# Editing a nanobody against a DinB-like protein

The target, a DinB-like domain-containing protein from Bacillales: MREENIFKQLETVRNITVELLETIHETKWDAIPEGFRNNIRWNAGHILTIQELFANGFHSISKNLPGRYLDYFSKDTSPANWGEQAPSKEELLRLLKDQSAWIRTACEGNLEQKLDKPFRGFETFGELLLFGSFHEGLHTGIINAQDKIVSEHK

The starting nanobody (VHH): QVQLVETGGGLVQAGGSLRLSCVASGGIDKILVTGWFRQAPGKERDFVAGIGTAYGNTYYQDSVKGRFTISRDNAKNTVYLQMNSLKPEDTAVYYCKATYKDSGSSTYLGSVWGRGTLVTVSS

Predicted structure:
């Protein structure tokens, strides 16, 4: 496994995510389309928060992300769980744009390091981060679908 | 091009302190994250601490939390690593790394390393 290929994948997929999100006016970010239990804002925060957990081996996000992001954007959460005002489009985009540099800084040279315990059969940081790129792609696809539904249905 | 120079390494007794400095020059407006790493003999180079340019946010490896502090002096283009309560297992060559925007595209990032500074902690 070559580290540069993994970082190129992560960084390229993140650029696709950011480009899509930039085109979607913030007024559409809170609509919950028929058939969904979440919205564009949740999926953007979920991408960011889960990738931060992966980059940290599931230990903490508090050094790079506000602590409430775990409460708002972890698996099995939804916009209904937001007790305070959710992060703005501007905040989420800025954090998404910065995260690639942070992950490369922290993880470059160490992708063969083993996780504390396997996740879904993945044993190393490199395998986990590569899965994180796939996971981002799934949620970016969901964002794209939500955008199309919200734009058509109003 | 971004260039990095580390200083401040040396020999110190367990329980002591050192402050490492990483001075950046060239293309410094492109730097997104600056980090400290260390490499003990026979081991891989490990992340120690990092600081982000945009927010000043910091991140520490668990083994150094509470003992090490990373900070930045923008006027001097210098990132510091304050190392307190040093232990023999902190003995390593410490490297500074900058991750920077390599092109006009947000997709491509580059990195650069300093030459390293030796820290030896005796028991």
């Amino acid at each position: 496994m070559r580290e540069e290929n993994i970082f190129k994948q992560l960084e390229t997929v993140r650029n696709i995510t950011v480009e899509l999100l930039e085109t979607i006016h913030e007024t559409k970010w809170d609509a919950i389309p028929e058939g969904f239990r979440n919205n564009i804002r949740w999926n953007a925060g979920h991408i960011l928060t889960i990738q931060e957990l992966f980059a940290n081996g599931f230990h903490s996000i508090s050094k790079n992300l506000p602590g409430r992001y775990l409460d708002y954007f972890s698996k099995d959460t939804s916009p209904a769980n937001w007790g305070e005002q959710a992060p703005s489009k501007e905040e989420l985009l800025r954090l998404l744009k910065d995260q690639s540099a942070w992950i490369r800084t922290a993880c470059e040279g160490n992708l063969e390091q083993k996780l504390d315990k396997p996740f879904r059969g993945f044993e190393t940081f490199g395998e986990l981060l590569l899965f994180g790129s796939f996971h981002e792609g799934l949620h970016t696809g969901i964002i794209n679908a939500q955008d199309k539904i919200v734009s058509e249905h109003k | 091009q971004v260039q990095l120079v580390e200083t401040g390494g040396g020999l110190v007794q367990a329980g002591g302190s050192l402050r490492l400095s990483c001075v950046a020059s060239g293309g410094i407006d492109k730097i997104l994250v600056t980090g400290w790493f260390r490499q003990a003999p026979g081991k891989e180079r490990d992340f120690v601490a990092g600081i982000g340019t945009a927010y000043g946010n910091t991140y520490y490896q668990d083994s150094v939390k509470g003992r090490f502090t990373i900070s930045r002096d923008n006027a001097k283009n210098t990132v510091y690593l304050q190392m307190n309560s040093l232990k023999p297992e902190d003995t390593a060559v410490y490297y500074c790394k900058a991750t920077y925007k390599d092109s006009g595209s947000s997709t491509y990032l580059g990195s650069v390393w300093g030459r390293g500074t030796l820290v030896t902690v005796s028991s």

The site centres on the target's helix from Arg94 to Ala106, flanked by Glu11 on another helix and loop residues including Lys63, Asn64 and Glu108. Initially, the binder's Val33 rests against Ala101, Trp102 and Thr105, its Tyr55 hydrogen-bonds to Arg94, and its Lys97 forms a salt bridge with Glu108.

All structures and outcomes here are computed predictions, not experimental measurements. Numbering runs sequentially along each chain rather than by an antibody scheme, and every edit is to the binder.

1. What does K101Y in CDR3 do? By the score, it is far inferior to the starting design, which remains the running best. The binder's Lys101 has no stable target contact, and the tyrosine variant cannot be placed reliably, so contacts do not explain the drop.

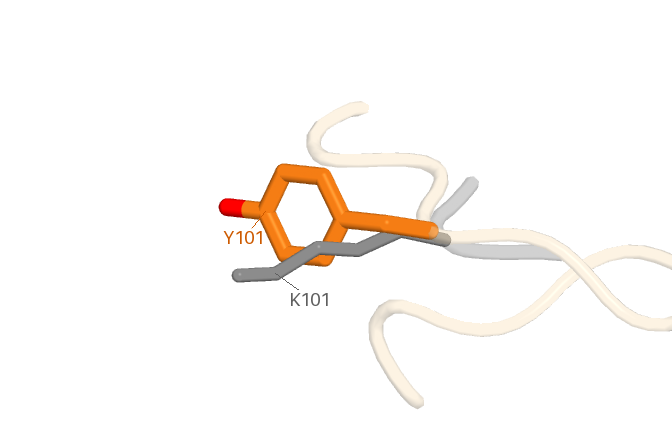
K101Y, with no target residue near enough to draw; close-ups show old side chains in gray, new ones in orange and target residues in blue. Each close-up shows one of several predicted models, with close polar atoms joined by dashes; only those that persist from model to model count as bonds in the text.

2. How does Y55H/T58M/L109V compare? It is far inferior by the score and is discarded. In CDR2, Tyr55 bonds to the target's Arg94 while Thr58 only grazes the surface; in CDR3, Leu109 lies against the target's Glu11, Ser100 and Ala101. The variant has no dependable pose. Shortening two contacting side chains may cost packing, but no edit is isolated.

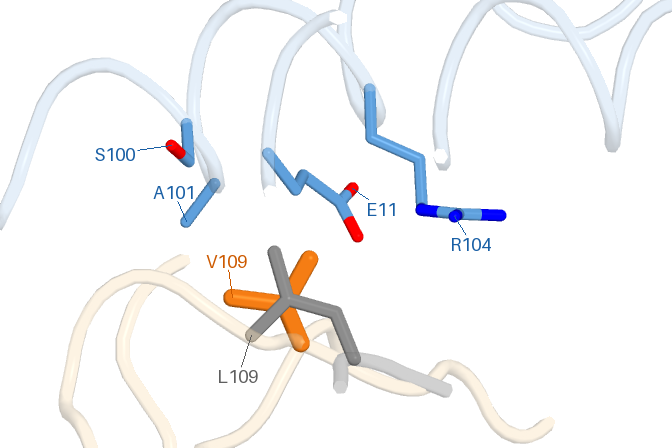
L109V beside the target's Glu11, Ser100, Ala101 and Arg104.

3. What follows from L32K/V33F/S105T? This design is superior by the score and becomes the running best. In CDR1, Lys32 touches the target's Ala101 less than leucine did, while Phe33 keeps valine's partners, Ala101, Trp102 and Thr105. Binder position 105 makes no lasting contact either way. The pose shifts: framework Phe47 gains the target's Ile61 and Trp102, and Tyr55 gains the target's Lys97, although other contacts go, including Tyr55's hydrogen bond to Arg94. The new seating may explain the gain, which cannot be assigned to one edit.

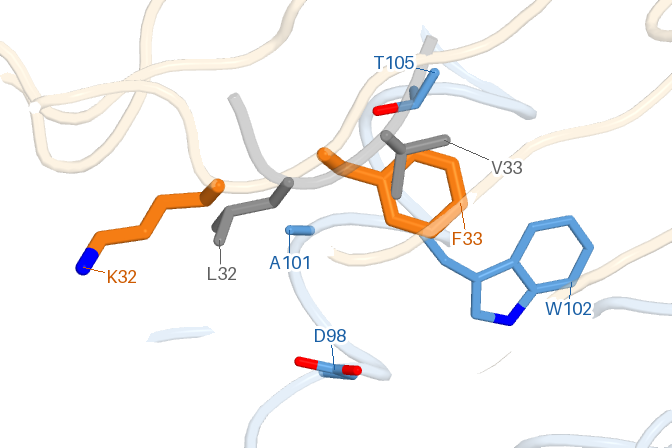
V33F and L32K with the target's Asp98, Ala101, Trp102 and Thr105.

4. Where does Y55D/L109T/S111T land? It proves far inferior to the running best by the score. Beforehand, Tyr55 lies against the target's Arg94, Lys97 and Asp98, Ser111 hydrogen-bonds to its Glu108, and Leu109 no longer holds a contact. No reliable complex emerges, though placing aspartate near the target's Asp98 could cause repulsion.

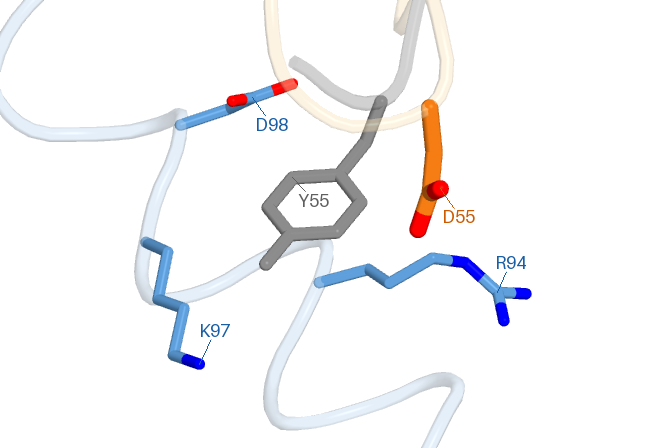
Y55D overlaid on the earlier pose, with the target's Arg94, Lys97 and Asp98.

5. What about G35I/Y55W/Y59M? By the score it is far inferior, so none of it carries forward. Gly35 skims the target's Thr105, Tyr55 covers the patch around its Arg94, and Tyr59 leans on its Asn64 and Trp102. With the variant's placement uncertain, added bulk at 35 or 55 and loss of the ring at 59 are all possible causes.

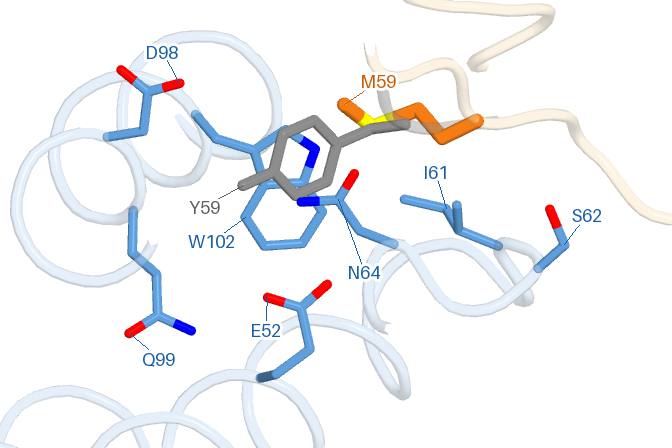
Y59M among target residues including Ile61, Asn64 and Trp102.

6. How does G52V fare alone? The result is far inferior by the score and is set aside. Gly52 in CDR2 just brushes the target's Asp98, and the valine variant finds no convincing pose. A branched side chain may crowd this version of the loop.

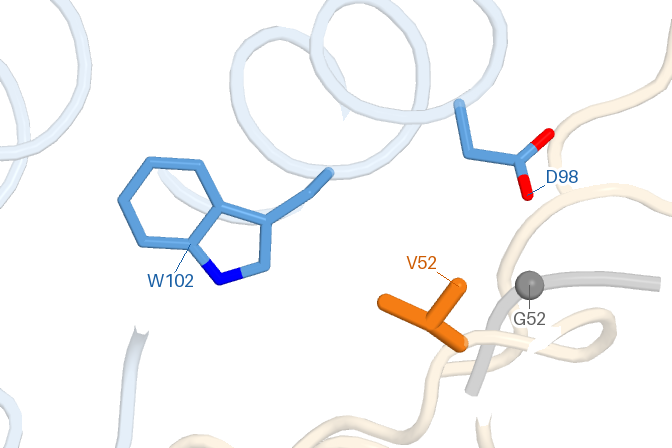
G52V near the target's Asp98 and Trp102.

7. What happens with G52V/Y55S/K101Y? The combination is superior by the score and takes over as the running best. Val52 now presses against the target's Asp98. Ser55 gives up tyrosine's contact with the target's Lys97, but keeps Arg94 and hydrogen-bonds to Asp98, whose carboxylate suits a hydroxyl donor. Unlike lysine, Tyr101 reaches the target, bonding to Glu11 and lying against Glu11 and Ala101. Elsewhere, the binder's Lys32 settles onto Ala101, while its Phe47 and Asn57 lose some contacts. G52V and K101Y were each far inferior alone, so context matters. The small serine may make room for valine, and K101Y was first tried before the pose shifted in round 3.

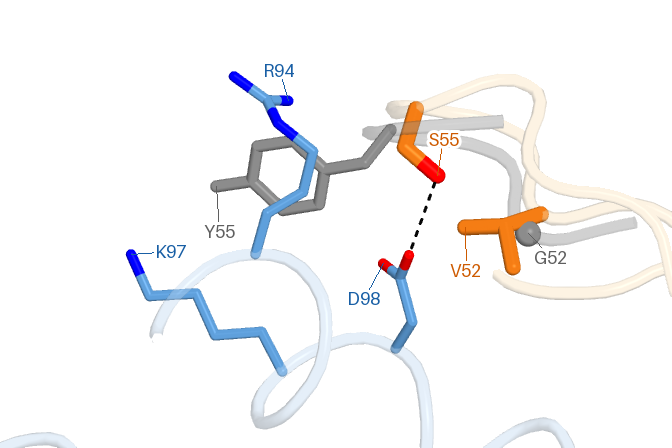
Y55S and G52V with the target's Arg94, Lys97 and Asp98.

8. What is the effect of T58A/Y101E/Y108R? It leaves the design far inferior to the running best by the score. Thr58 hardly meets the target, but Tyr101 bonds to its Glu11, and Tyr108 in CDR3 rests on its Glu4 and Arg104 while bonding to Glu108. The variant has no trustworthy pose. Losing both rings probably matters, and glutamate at 101 could repel Glu11.

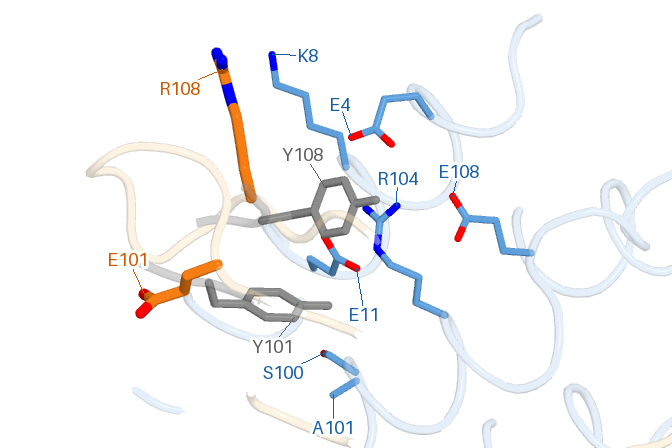
Y108R and Y101E with target residues including Glu4, Glu11, Arg104 and Glu108.

9. How does K32M/G35Y/S55D perform? Far inferior by the score, it is dropped. Lys32 contacts the target's Ala101, Gly35 has no regular partner, and Ser55 bonds to the target's Asp98. The new contacts are uncertain, but aspartate would set one acid beside another, and tyrosine may not fit where glycine sat.

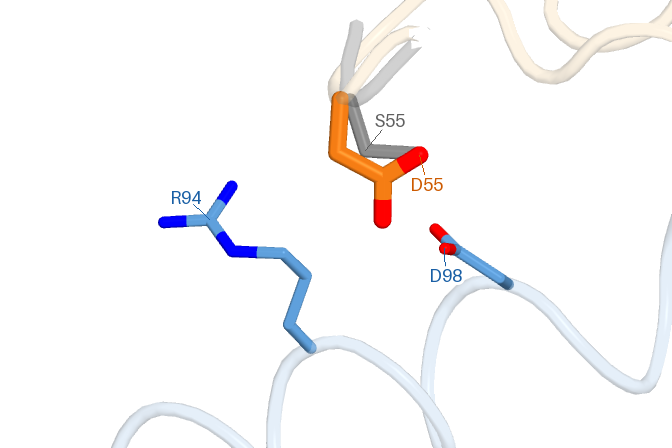
S55D overlaid on the earlier pose, with the target's Arg94 and Asp98.

10. What comes of T58D/Y59L/Y108H? The score rates it far inferior, and the running best stands. Thr58 only grazes the target's Asn64, whereas Tyr59 lies against Asn64 and Trp102, and Tyr108 engages Glu4, Arg104 and Glu108. No clear pose results. Smaller replacements for the binder's two tyrosines may fail to span those gaps.

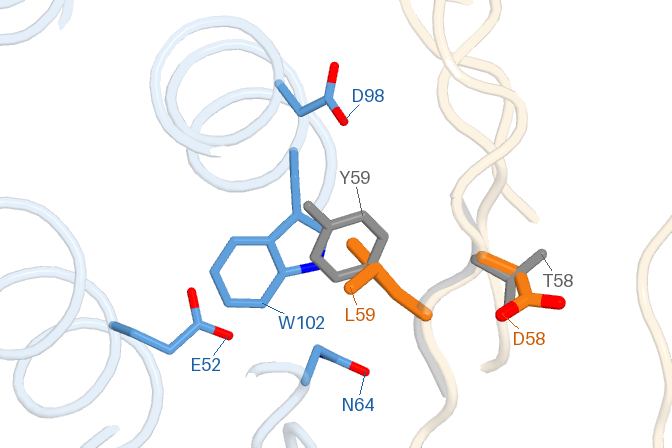
Y59L and T58D overlaid on the earlier pose, with the target's Glu52, Asn64, Asp98 and Trp102.

11. And F33R/S55N/K97R? This set is far inferior by the score and is not kept. Phe33 covers the target's Ala101, Trp102 and Thr105, Ser55 bonds to its Asp98, and the binder's Lys97 holds Thr105 and Glu108. The variant cannot be positioned with confidence. Burying a charge at 33 on a largely nonpolar patch is one plausible cost.

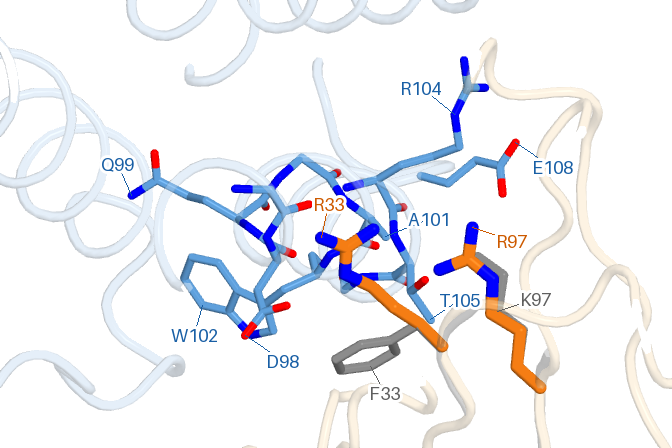
F33R and K97R overlaid on the earlier pose, with target residues including Ala101, Trp102, Thr105 and Glu108.

12. What does K97R do by itself? By the score, it too is far inferior to the running best. Arginine at this CDR3 position keeps lysine's hydrogen bond to the target's Thr105 backbone and its salt bridge with Glu108. However, packing against Thr105 disappears both here and at the binder's Thr99, and its Tyr108 and Ser111 lose their bonds to Glu108. The broader guanidinium group seems to disturb its neighbours despite preserving the charge.

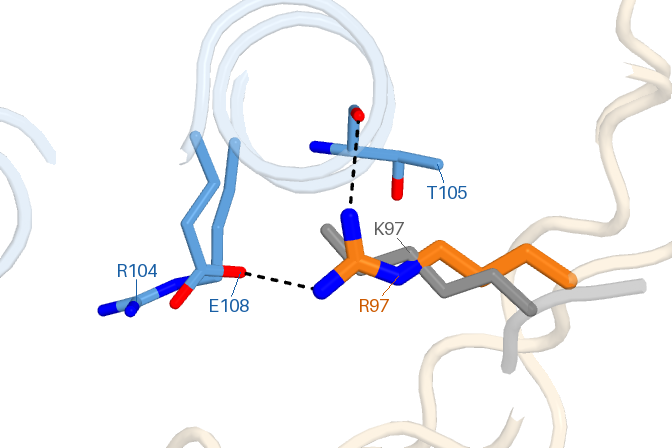
K97R with the target's Arg104, Thr105 and Glu108.

13. How does Y108R do alone? It is far inferior by the score and is rejected. Tyr108 offers a ring to the target's Glu4 and Arg104 and a hydrogen bond to Glu108; with arginine, no reliable pose is found. Nearby glutamates might seem to invite a positive charge, but the lost ring or repulsion from Arg104 may outweigh that attraction.

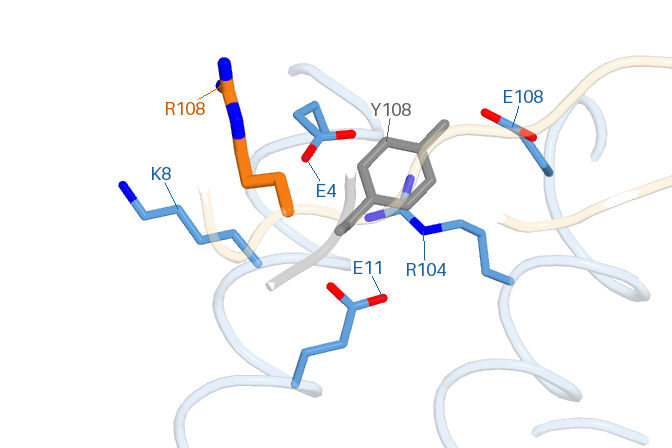
Y108R with the target's Glu4, Lys8, Glu11, Arg104 and Glu108.

14. What does F33V bring? The design is superior by the score and becomes the running best. Restored Val33 keeps the target's Ala101 and Thr105 but gives up Trp102, and framework Phe37 loses contact with Thr105. Those losses do not explain the gain, though the smaller residue may fit the edited interface more easily. An edit carried in with a successful group need not be worth keeping.

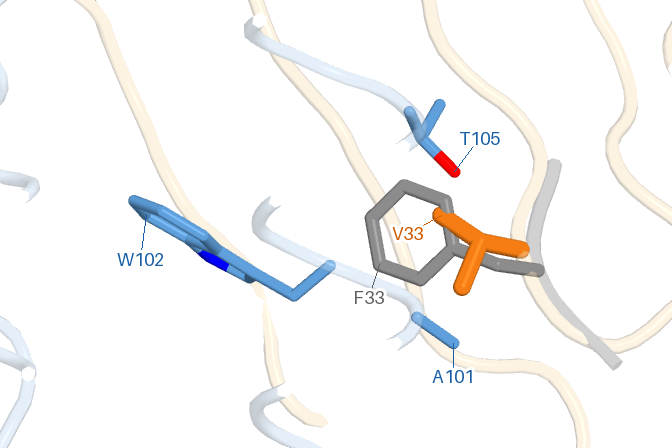
F33V with the target's Ala101, Trp102 and Thr105.

15. Where does K32Q/T58F/T99S stand? It is inferior by the score, leaving the running best unchanged. Gln32 retains the target's Ala101 but lacks the hydrogen bond that Lys32 now makes to the target's Lys97 backbone. Phe58, like threonine, only brushes Asn64. Ser99 in CDR3 still bonds to the target's Thr105 but no longer nestles against it, presumably for want of threonine's methyl group. These losses may outweigh a new contact between the binder's Asp62 and the target's Ile61.

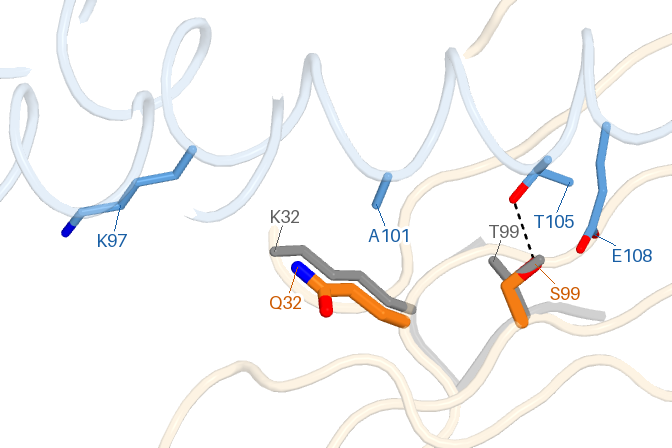
T99S and K32Q with the target's Lys97, Ala101, Thr105 and Glu108.

16. What results from V33F/Y101V/S111T? Judged by the score, it is far inferior and is discarded. Val33 sits on the target's Ala101 and Thr105, Tyr101 bonds to its Glu11 and Arg104, and Ser111 bonds to its Glu108. The variant's pose is unresolved. It undoes round 14, and valine at 101 cannot make tyrosine's side-chain hydrogen bonds, but each edit's share is unknown.

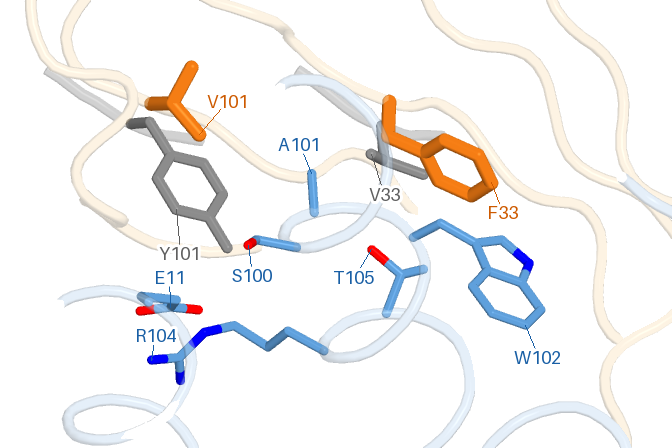
V33F and Y101V with target residues including Glu11, Ala101, Arg104 and Thr105.

The overall best comes from round 14 and carries L32K/G52V/Y55S/K101Y/S105T. It is far superior to the start by the score, and its interface is predicted with confidence.

Its sequence: QVQLVETGGGLVQAGGSLRLSCVASGGIDKIKVTGWFRQAPGKERDFVAGIVTASGNTYYQDSVKGRFTISRDNAKNTVYLQMNSLKPEDTAVYYCKATYYDSGTSTYLGSVWGRGTLVTVSS

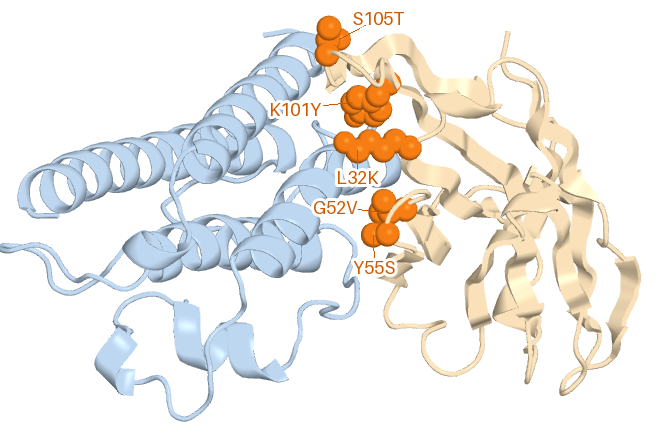
The final complex, with the target pale blue, the binder pale orange and side chains that differ from the start as orange spheres.

The predictions favor a binder that combines compact packing on the helix with hydrogen bonds to the target's acids. In CDR3, that means Lys97, Tyr108 and Ser111 around the target's Glu108, Thr99 against its Thr105, and Tyr101 reaching its Glu11 and Arg104. In CDR1, Lys32 and a small nonpolar Val33 cover the target's Ala101. In CDR2, Val52 and Ser55, favored when introduced together with Tyr101, join Asn57 at the target's Asp98, while aromatic Tyr59 meets its Trp102. The framework contributes too: Phe37 and Phe47 rest on the target's Ala106, and Tyr60, Asp62 and Lys65 hold its loop from Ser60 to Lys63.

The predictions argue most directly against arginine at binder positions 97 and 108. Less certainly, since the evidence comes from grouped edits, they disfavor acids at 55 or 101, a charge at 33, bulk at 35 and removal of the ring at 59.